# Nanobody substitutions against a RidA family protein

The target, a RidA family protein from Pseudoalteromonas prydzensis: MSGITSEETTFEKQIDDIYSTIKKILADYNVGTDAIVKEVIFTTDIEKLKAFIPTRKAHFSDKYPSSSWVEVKRLWSKSHLLEVEVVVVLP

The starting nanobody, numbered sequentially like the target: QVQLQESGGGLVQPGGSLRLSCAASGSISNFDAVGWYRQAPGKQRELVAAIVKNDELVYADSVKGRFTISRDNAKNTVYLQMNSLKPEDTAVYYCTAATDSRQVLYWGQGTQVTVSS

A model of the two together, with the target as the first chain:
């Protein structure tokens, strides 16, 4: 699955928008977030992303994927604060 | 296991101040983030303020300059000083402590803050 970004104005809103988009894509395959086995998060501010761990975790059930976080100088657009790539296993 | 207990909520007039405290039953120094979220009626829970590892502070834009987060590691306590309170700050305030690497997330039970004339 290609990286997902958001045009929302704040870190918190971008997180919620990105994971909502991922959940909509997963629903098209009749799976939930428990089908995600790996994620990579690219962000312009990894310390700020840590503050939003509760926001991100609210999108998952009790199952969390392996997650790697990478700080980058910038993403495709200056408005993008994070980008999430996921690996999904389908039945 | 860590338990979080909030205190200091209440009723206050606009422009007033409150100080919230969150006592933890164990060490909070090893968490990636400790801080405060709030939930107003009919709204989603949102970040208010957090202390991340290395003592970096993060604030929601709506409270920046009015609220100050701090902690006392010896007492395992996190504080939120809320000044210049507005009616839109009315919410239940939750203390939280989280790590990503251990998939650990704790919430307190919440304390009500009401800003009303």
């Amino acid at each position: 699955m290609s990286g997902i970004t958001s045009e929302e104005t704040t870190f918190e809103k971008q997180i919620d928008d990105i994971y909502s988009t991922i959940k909509k894509i997963l629903a098209d395959y009749n799976v939930g977030t428990d089908a995600i086995v790996k994620e990579v998060i690219f962000t312009t501010d990894i310390e700020k992303l840590k503050a939003f761990i509760p926001t991100r975790k609210a999108h998952f059930s009790d199952k969390y994927p392996s997650s790697s976080w990478v700080e980058v100088k910038r993403l495709w657009s200056k408005s993008h604060l994070l980008e999430v790539e996921v690996v999904v296993v389908l039945p | 296991q860590v338990q979080l207990q909030e205190s200091g909520g209440g009723l206050v007039q606009p422009g007033g101040s409150l100080r919230l405290s969150c006592a933890a039953s164990g060490s909070i120094s090893n968490f990636d983030a400790v801080g405060w979220y709030r939930q107003a009626p009919g709204k989603q829970r949102e970040l208010v303020a957090a202390i991340v590892k290395n003592d970096e502070l993060v604030y929601a834009d709506s409270v920046k300059g009015r609220f100050t987060i701090s902690r006392d590691n010896a007492k395992n306590t996190v504080y939120l000083q809320m000044n210049s309170l507005k009616p839109e700050d009315t919410a239940v305030y939750y203390c939280t402590a989280a790590t990503d690497s251990r998939q650990v997330l704790y919430w307190g039970q919440g304390t009500q803050v009401t800003v009303s004339s």

All structures and outcomes here are computed predictions, not laboratory measurements.

## 1. N54D, D100F, L105G

Does the N54D/D100F/L105G mutant retain, exceed or fall short of the starting design's predicted binding? It falls far short.

Originally, the binder's CDR3 loop uses D100 to form a salt bridge with target R56 and L105 to rest against target P54 and K57, while N54 in CDR2 grazes target E47. The mutant cannot be placed reliably, so the cause is unclear.

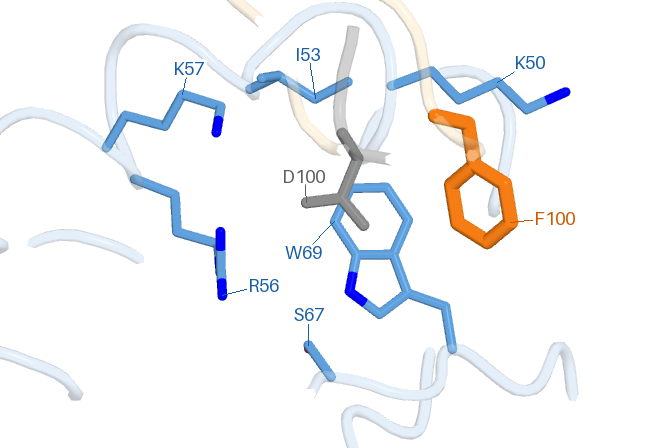
D100F near target I53, R56 and W69, with the old side chain gray, the new one orange and target residues blue. The close-ups each come from a single predicted structure, whose polar contacts are dashed; the text goes by what most predictions agree on, which may be fewer bonds.

## 2. A50W, T99F

Do A50W and T99F give better predicted affinity than the start? No, far poorer.

Binder A50 in CDR2 sits against target A51, while T99 in CDR3 only brushes target I53 and K57. No dependable complex emerges, perhaps because tryptophan cannot fit where two alanines met, though phenylalanine may also interfere.

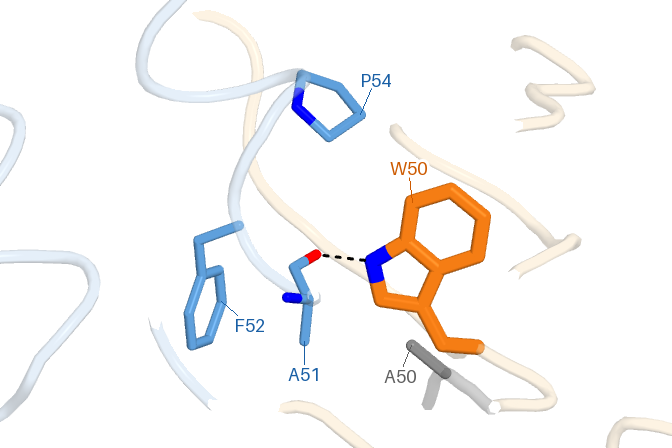
A50W beside target A51, F52 and P54.

## 3. K53R, L105A

True or false: the K53R/L105A mutant is predicted to bind less tightly than the start? True, modelled binding weakens.

Either side chain at CDR2 position 53 hardly reaches target E47. Shortening binder L105 nearly removes its contact with target P54 and K57, making lost hydrophobic packing the likelier cause.

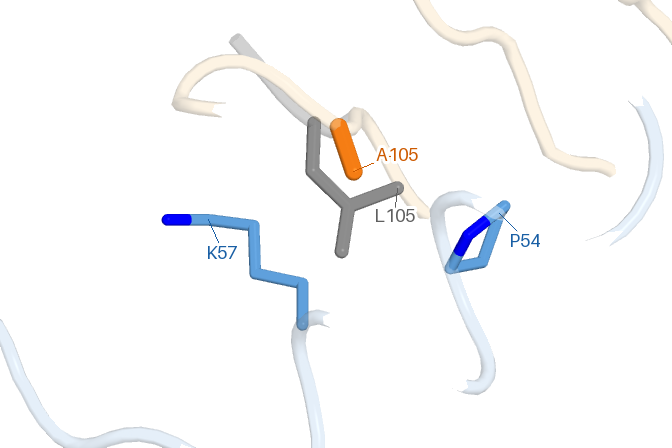
L105A beside target P54 and K57.

## 4. V52T, E56R

Do V52T and E56R damage predicted binding? They don't; it improves, and this mutant becomes the best design so far.

In CDR2, binder E56 faces the acidic target residues D45 and E47. Arginine replaces that likely repulsion with a salt bridge to D45. Threonine, similar in size to valine, gives up packing on target A51 but hydrogen-bonds to E47, as binder N54 now does too. Either substitution could supply the gain.

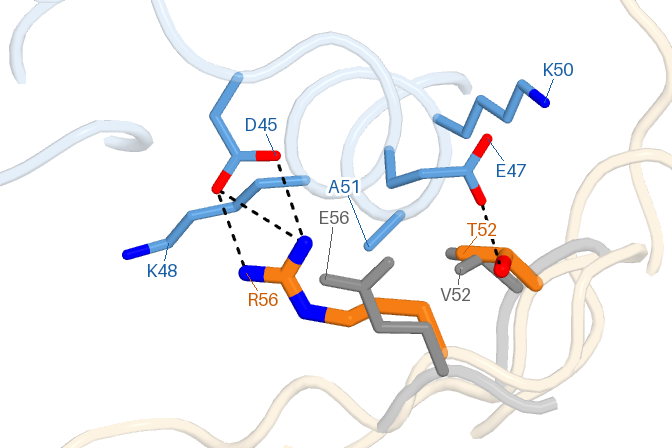
V52T and E56R near target D45, E47 and K50.

## 5. N54D, R56N

With N54D and R56N, does predicted binding match, exceed or fall short of mutant 4's? It falls short.

Binder D54 gains a salt bridge to target K50 but trades a hydrogen bond with target E47 for a like-charge encounter. Binder N56 hydrogen-bonds to E47 but loses the bridge to target D45. Both changes plausibly suit this acidic patch less well.

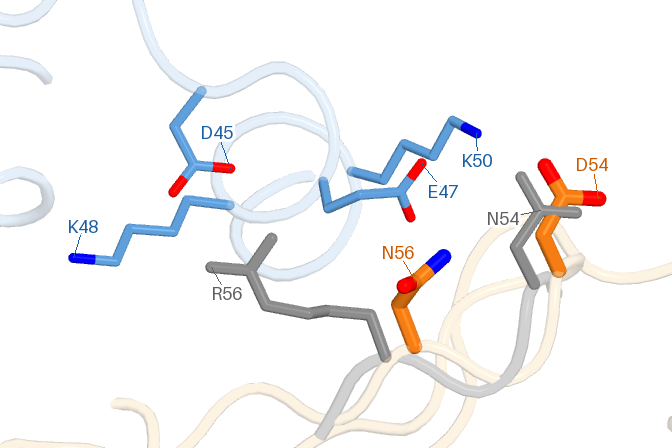
R56N and N54D near target D45, E47 and K50.

## 6. A50Y, T52D

Do A50Y and T52D raise predicted affinity above mutant 4's? No, it drops sharply.

The mutant has no trustworthy placement. Tyrosine may crowd target A51, and aspartate would put negative charge where binder T52 hydrogen-bonds to target E47.

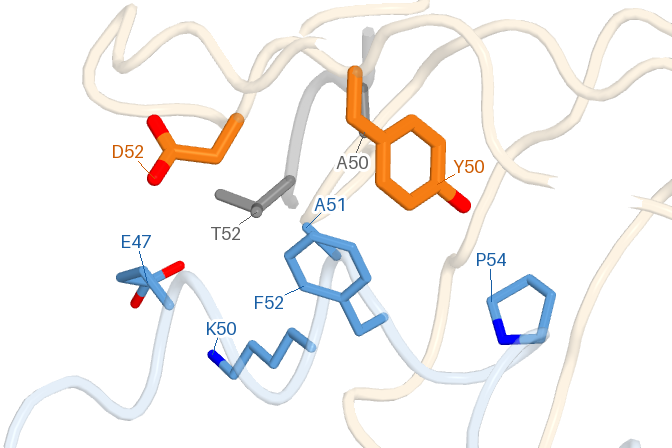
A50Y and T52D near target E47, K50 and A51.

## 7. D100E, Q103N

True or false: D100E and Q103N loosen predicted binding relative to mutant 4? False; it tightens, and both are carried forward.

The longer E100 keeps the salt bridge to target R56 and contact with W69 while reaching I53, despite approaching the target's acidic E39. Also in CDR3, N103 still touches target Y64 and hydrogen-bonds to K57, but loses a bond to the P65 backbone. Their contributions cannot be separated here.

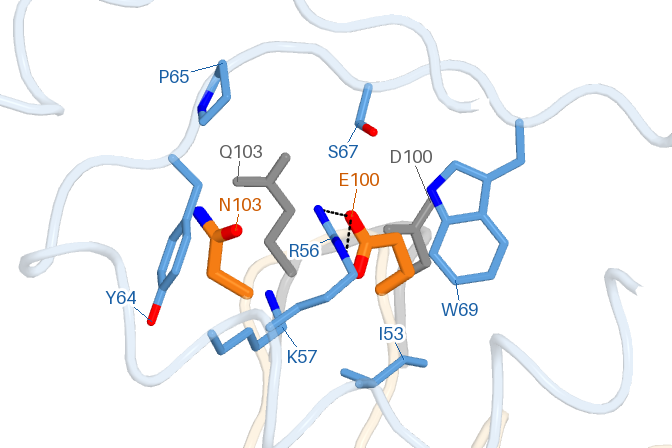
D100E and Q103N near target I53, R56, K57, Y64 and W69.

## 8. K53D, T99S, N103Q

Does the K53D/T99S/N103Q mutant retain, exceed or fall short of mutant 7's predicted binding? It exceeds it, becoming the best design so far.

Binder K53 has no stable partner, whereas D53 forms a salt bridge with target K50, although target E47 is close. CDR1 residues D32 and A33 also settle against K50. This may explain the gain, since binder S99 makes little contact and the restored Q103 lacks the hydrogen bond to target K57.

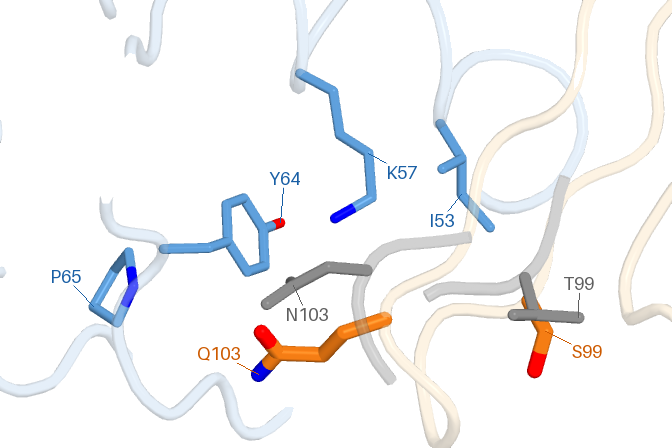
N103Q and T99S near target I53, K57 and Y64.

## 9. N54S, S99F, L105V

Do N54S, S99F and L105V leave predicted binding level with, above or below mutant 8's? Below it.

Binder S54 keeps the hydrogen bond to target E47 but loses the packing, and binder A33 leaves target K50. F99 finds no lasting partner, while V105 still meets target P54 and K57. No single cause stands out.

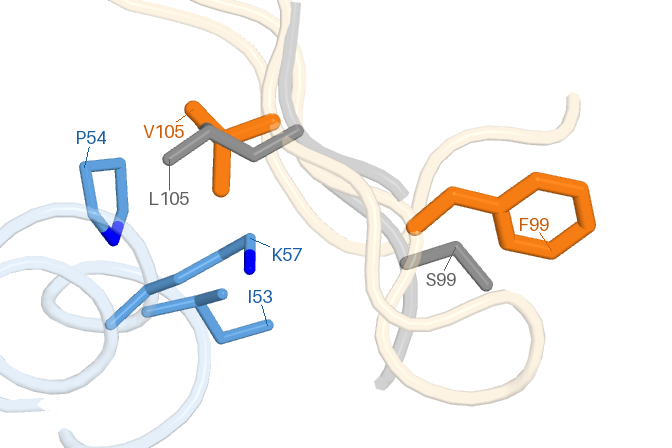
L105V and S99F near target I53, P54 and K57.

## 10. T52R, L105T

Do T52R and L105T give better predicted affinity than mutant 8 has? No, much poorer.

Binder R52 forms a salt bridge with target E47 but lies near the positive K50, and binder T105 loses target K57. Binder D32 and A33 leave K50, and framework Y37 loses its hydrogen bond to the target's A51 backbone. The new bridge apparently cannot offset this disruption.

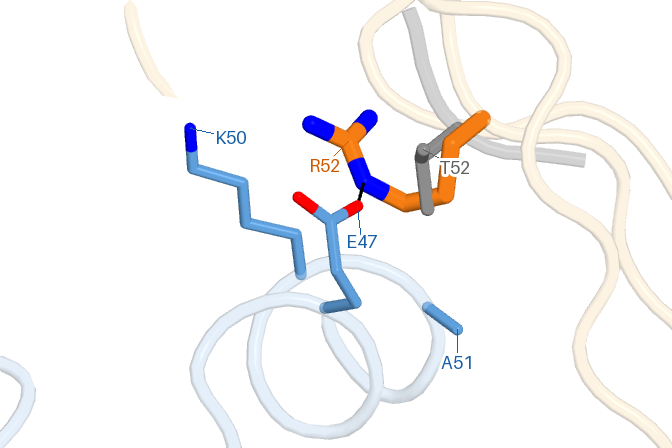
T52R beside target E47, K50 and A51.

## 11. D32N, T52Q, R56N

True or false: the D32N/T52Q/R56N mutant is predicted to bind less tightly than mutant 8? True, by a wide margin.

Its position on the target is uncertain. Binder N56 lacks the charge to pair with target D45, Q52 may be too long beside target E47 and K50, and N32 removes a negative charge near K50.

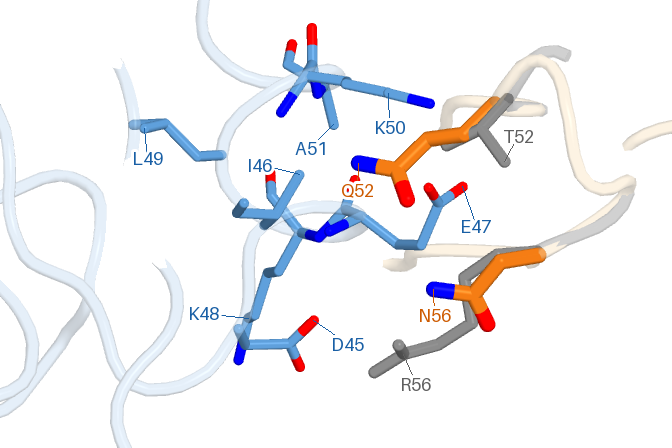
T52Q and R56N, overlaid on the earlier design's pose, near target D45, E47 and K50.

## 12. D32E, E100Y, Q103W

Do D32E, E100Y and Q103W damage mutant 8's predicted binding? They do; it suffers.

Binder Y100 lies against target I53, Y64, S67 and W69 and hydrogen-bonds to the S67 backbone, but forfeits the salt bridge to target R56. E32 and W103 keep their respective target partners, K50 and Y64. The charge pair may be worth more than the extra packing.

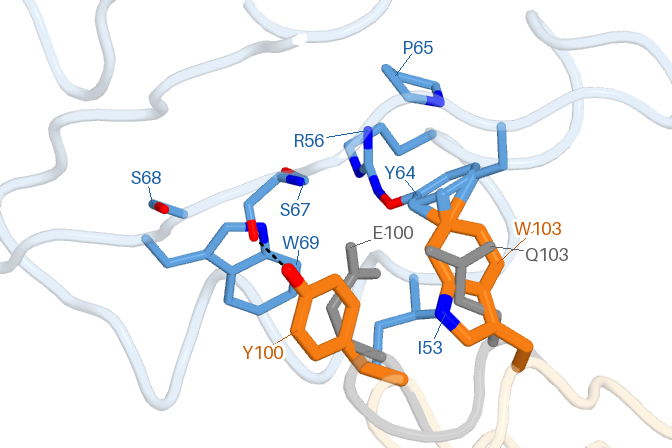
E100Y and Q103W near target R56, Y64, S67 and W69.

## 13. T52K, V58D, A98K

Does the T52K/V58D/A98K mutant retain, exceed or fall short of mutant 8's predicted binding? It falls far short.

Beforehand, binder T52 touches target E47 and K50, V58 in CDR2 touches target K48 and A51, and A98 in CDR3 touches target I53. No reliable arrangement is found afterward, possibly because these close contacts accommodate charged groups poorly.

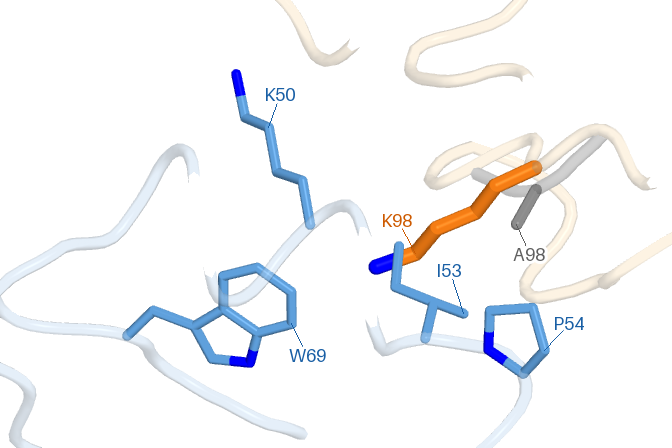
A98K, overlaid on the earlier design's pose, near target K50, I53 and P54.

## 14. A50R, D53T

Do A50R and D53T improve on mutant 8's predicted affinity? No, it is far poorer.

Threonine cannot keep the salt bridge to target K50, and arginine probably crowds target A51. As with the other large residues at binder position 50, no convincing complex results.

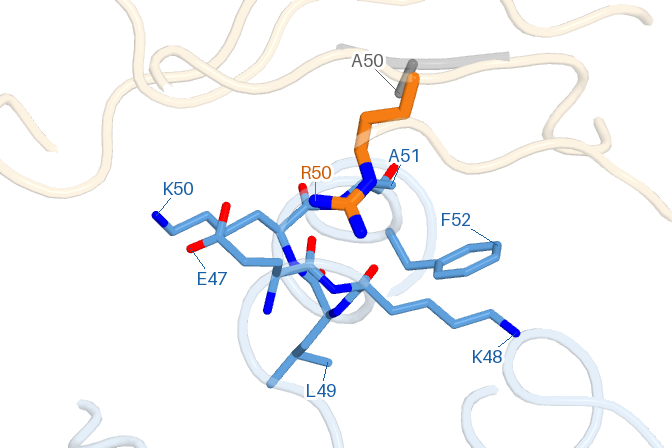
A50R, overlaid on the earlier design's pose, near target K48, A51 and F52.

## 15. N30I, Q103N, L105V

True or false: N30I, Q103N and L105V weaken mutant 8's predicted binding? False; it is roughly equal, and mutant 8 is kept.

CDR1 position 30 makes no persistent contact either way. Binder N103 adds a hydrogen bond to target K57, and V105 preserves packing on target P54 and K57, suggesting that valine is large enough here.

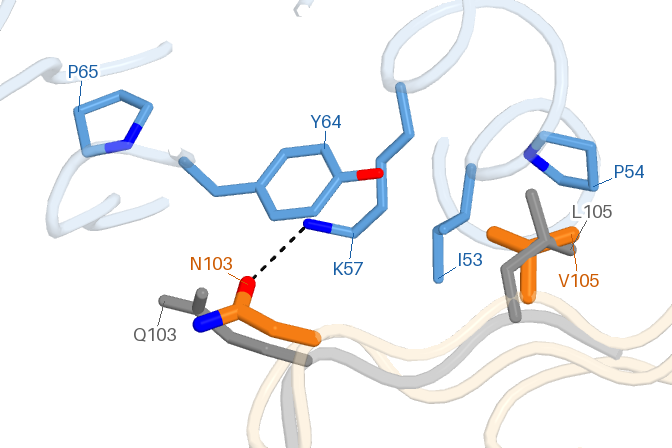
L105V and Q103N near target P54, K57 and Y64.

## 16. D32E, Q103N

Do D32E and Q103N harm mutant 8's predicted binding? They don't; it holds steady, and neither is carried forward.

Binder E32 stays against target K50, while N103 keeps target Y64 and again hydrogen-bonds to K57. The contacts do not explain why that extra bond brings no gain.

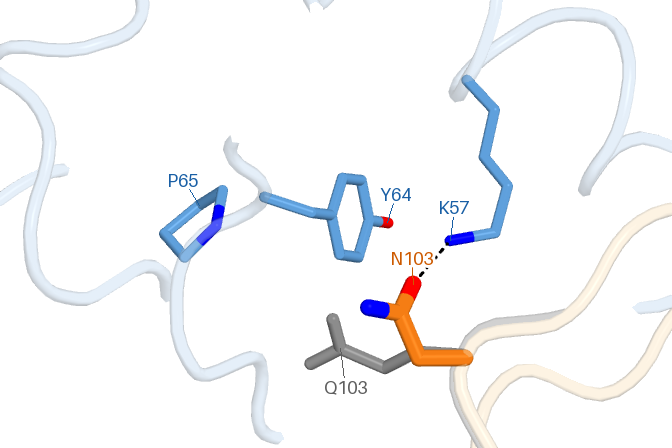
Q103N near target K57, Y64 and P65.

## What this target wants from a binder

Mutant 8 is the best overall, with far better predicted binding than the start. It carries V52T, K53D, E56R, T99S and D100E.

Its sequence: QVQLQESGGGLVQPGGSLRLSCAASGSISNFDAVGWYRQAPGKQRELVAAITDNDRLVYADSVKGRFTISRDNAKNTVYLQMNSLKPEDTAVYYCTAASESRQVLYWGQGTQVTVSS

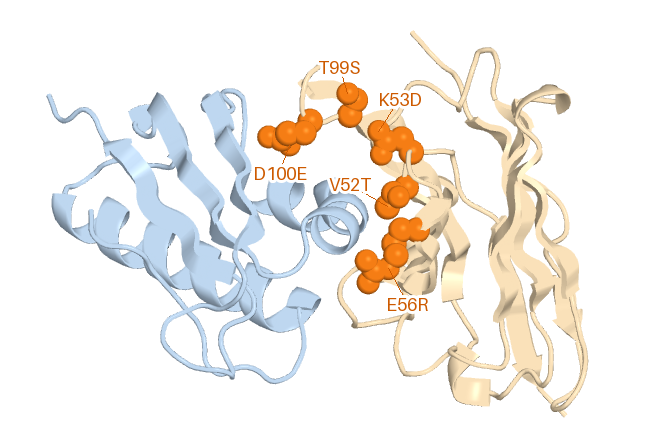
The final complex, with the target pale blue, the binder pale orange and side chains that differ from the start as orange spheres.

In CDR2, the predictions favor a compact T52 and N54 hydrogen-bonding to target E47, an acid at 53 facing target K50, and arginine at 56 facing target D45. In CDR3, they favor glutamate at 100 for target R56, glutamine or asparagine at 103 for target Y64, and leucine or valine at 105 for target P54 and K57. Framework Y37, L47 and W107 support these loops along the target helix from A51 to T55.

The predictions disfavor bulk at binder position 50, long or charged residues at 52, tiny or polar ones at 105, aromatics at 100, and possibly charges at 58 and 98. Because every mutant combines substitutions, each preference remains an inference.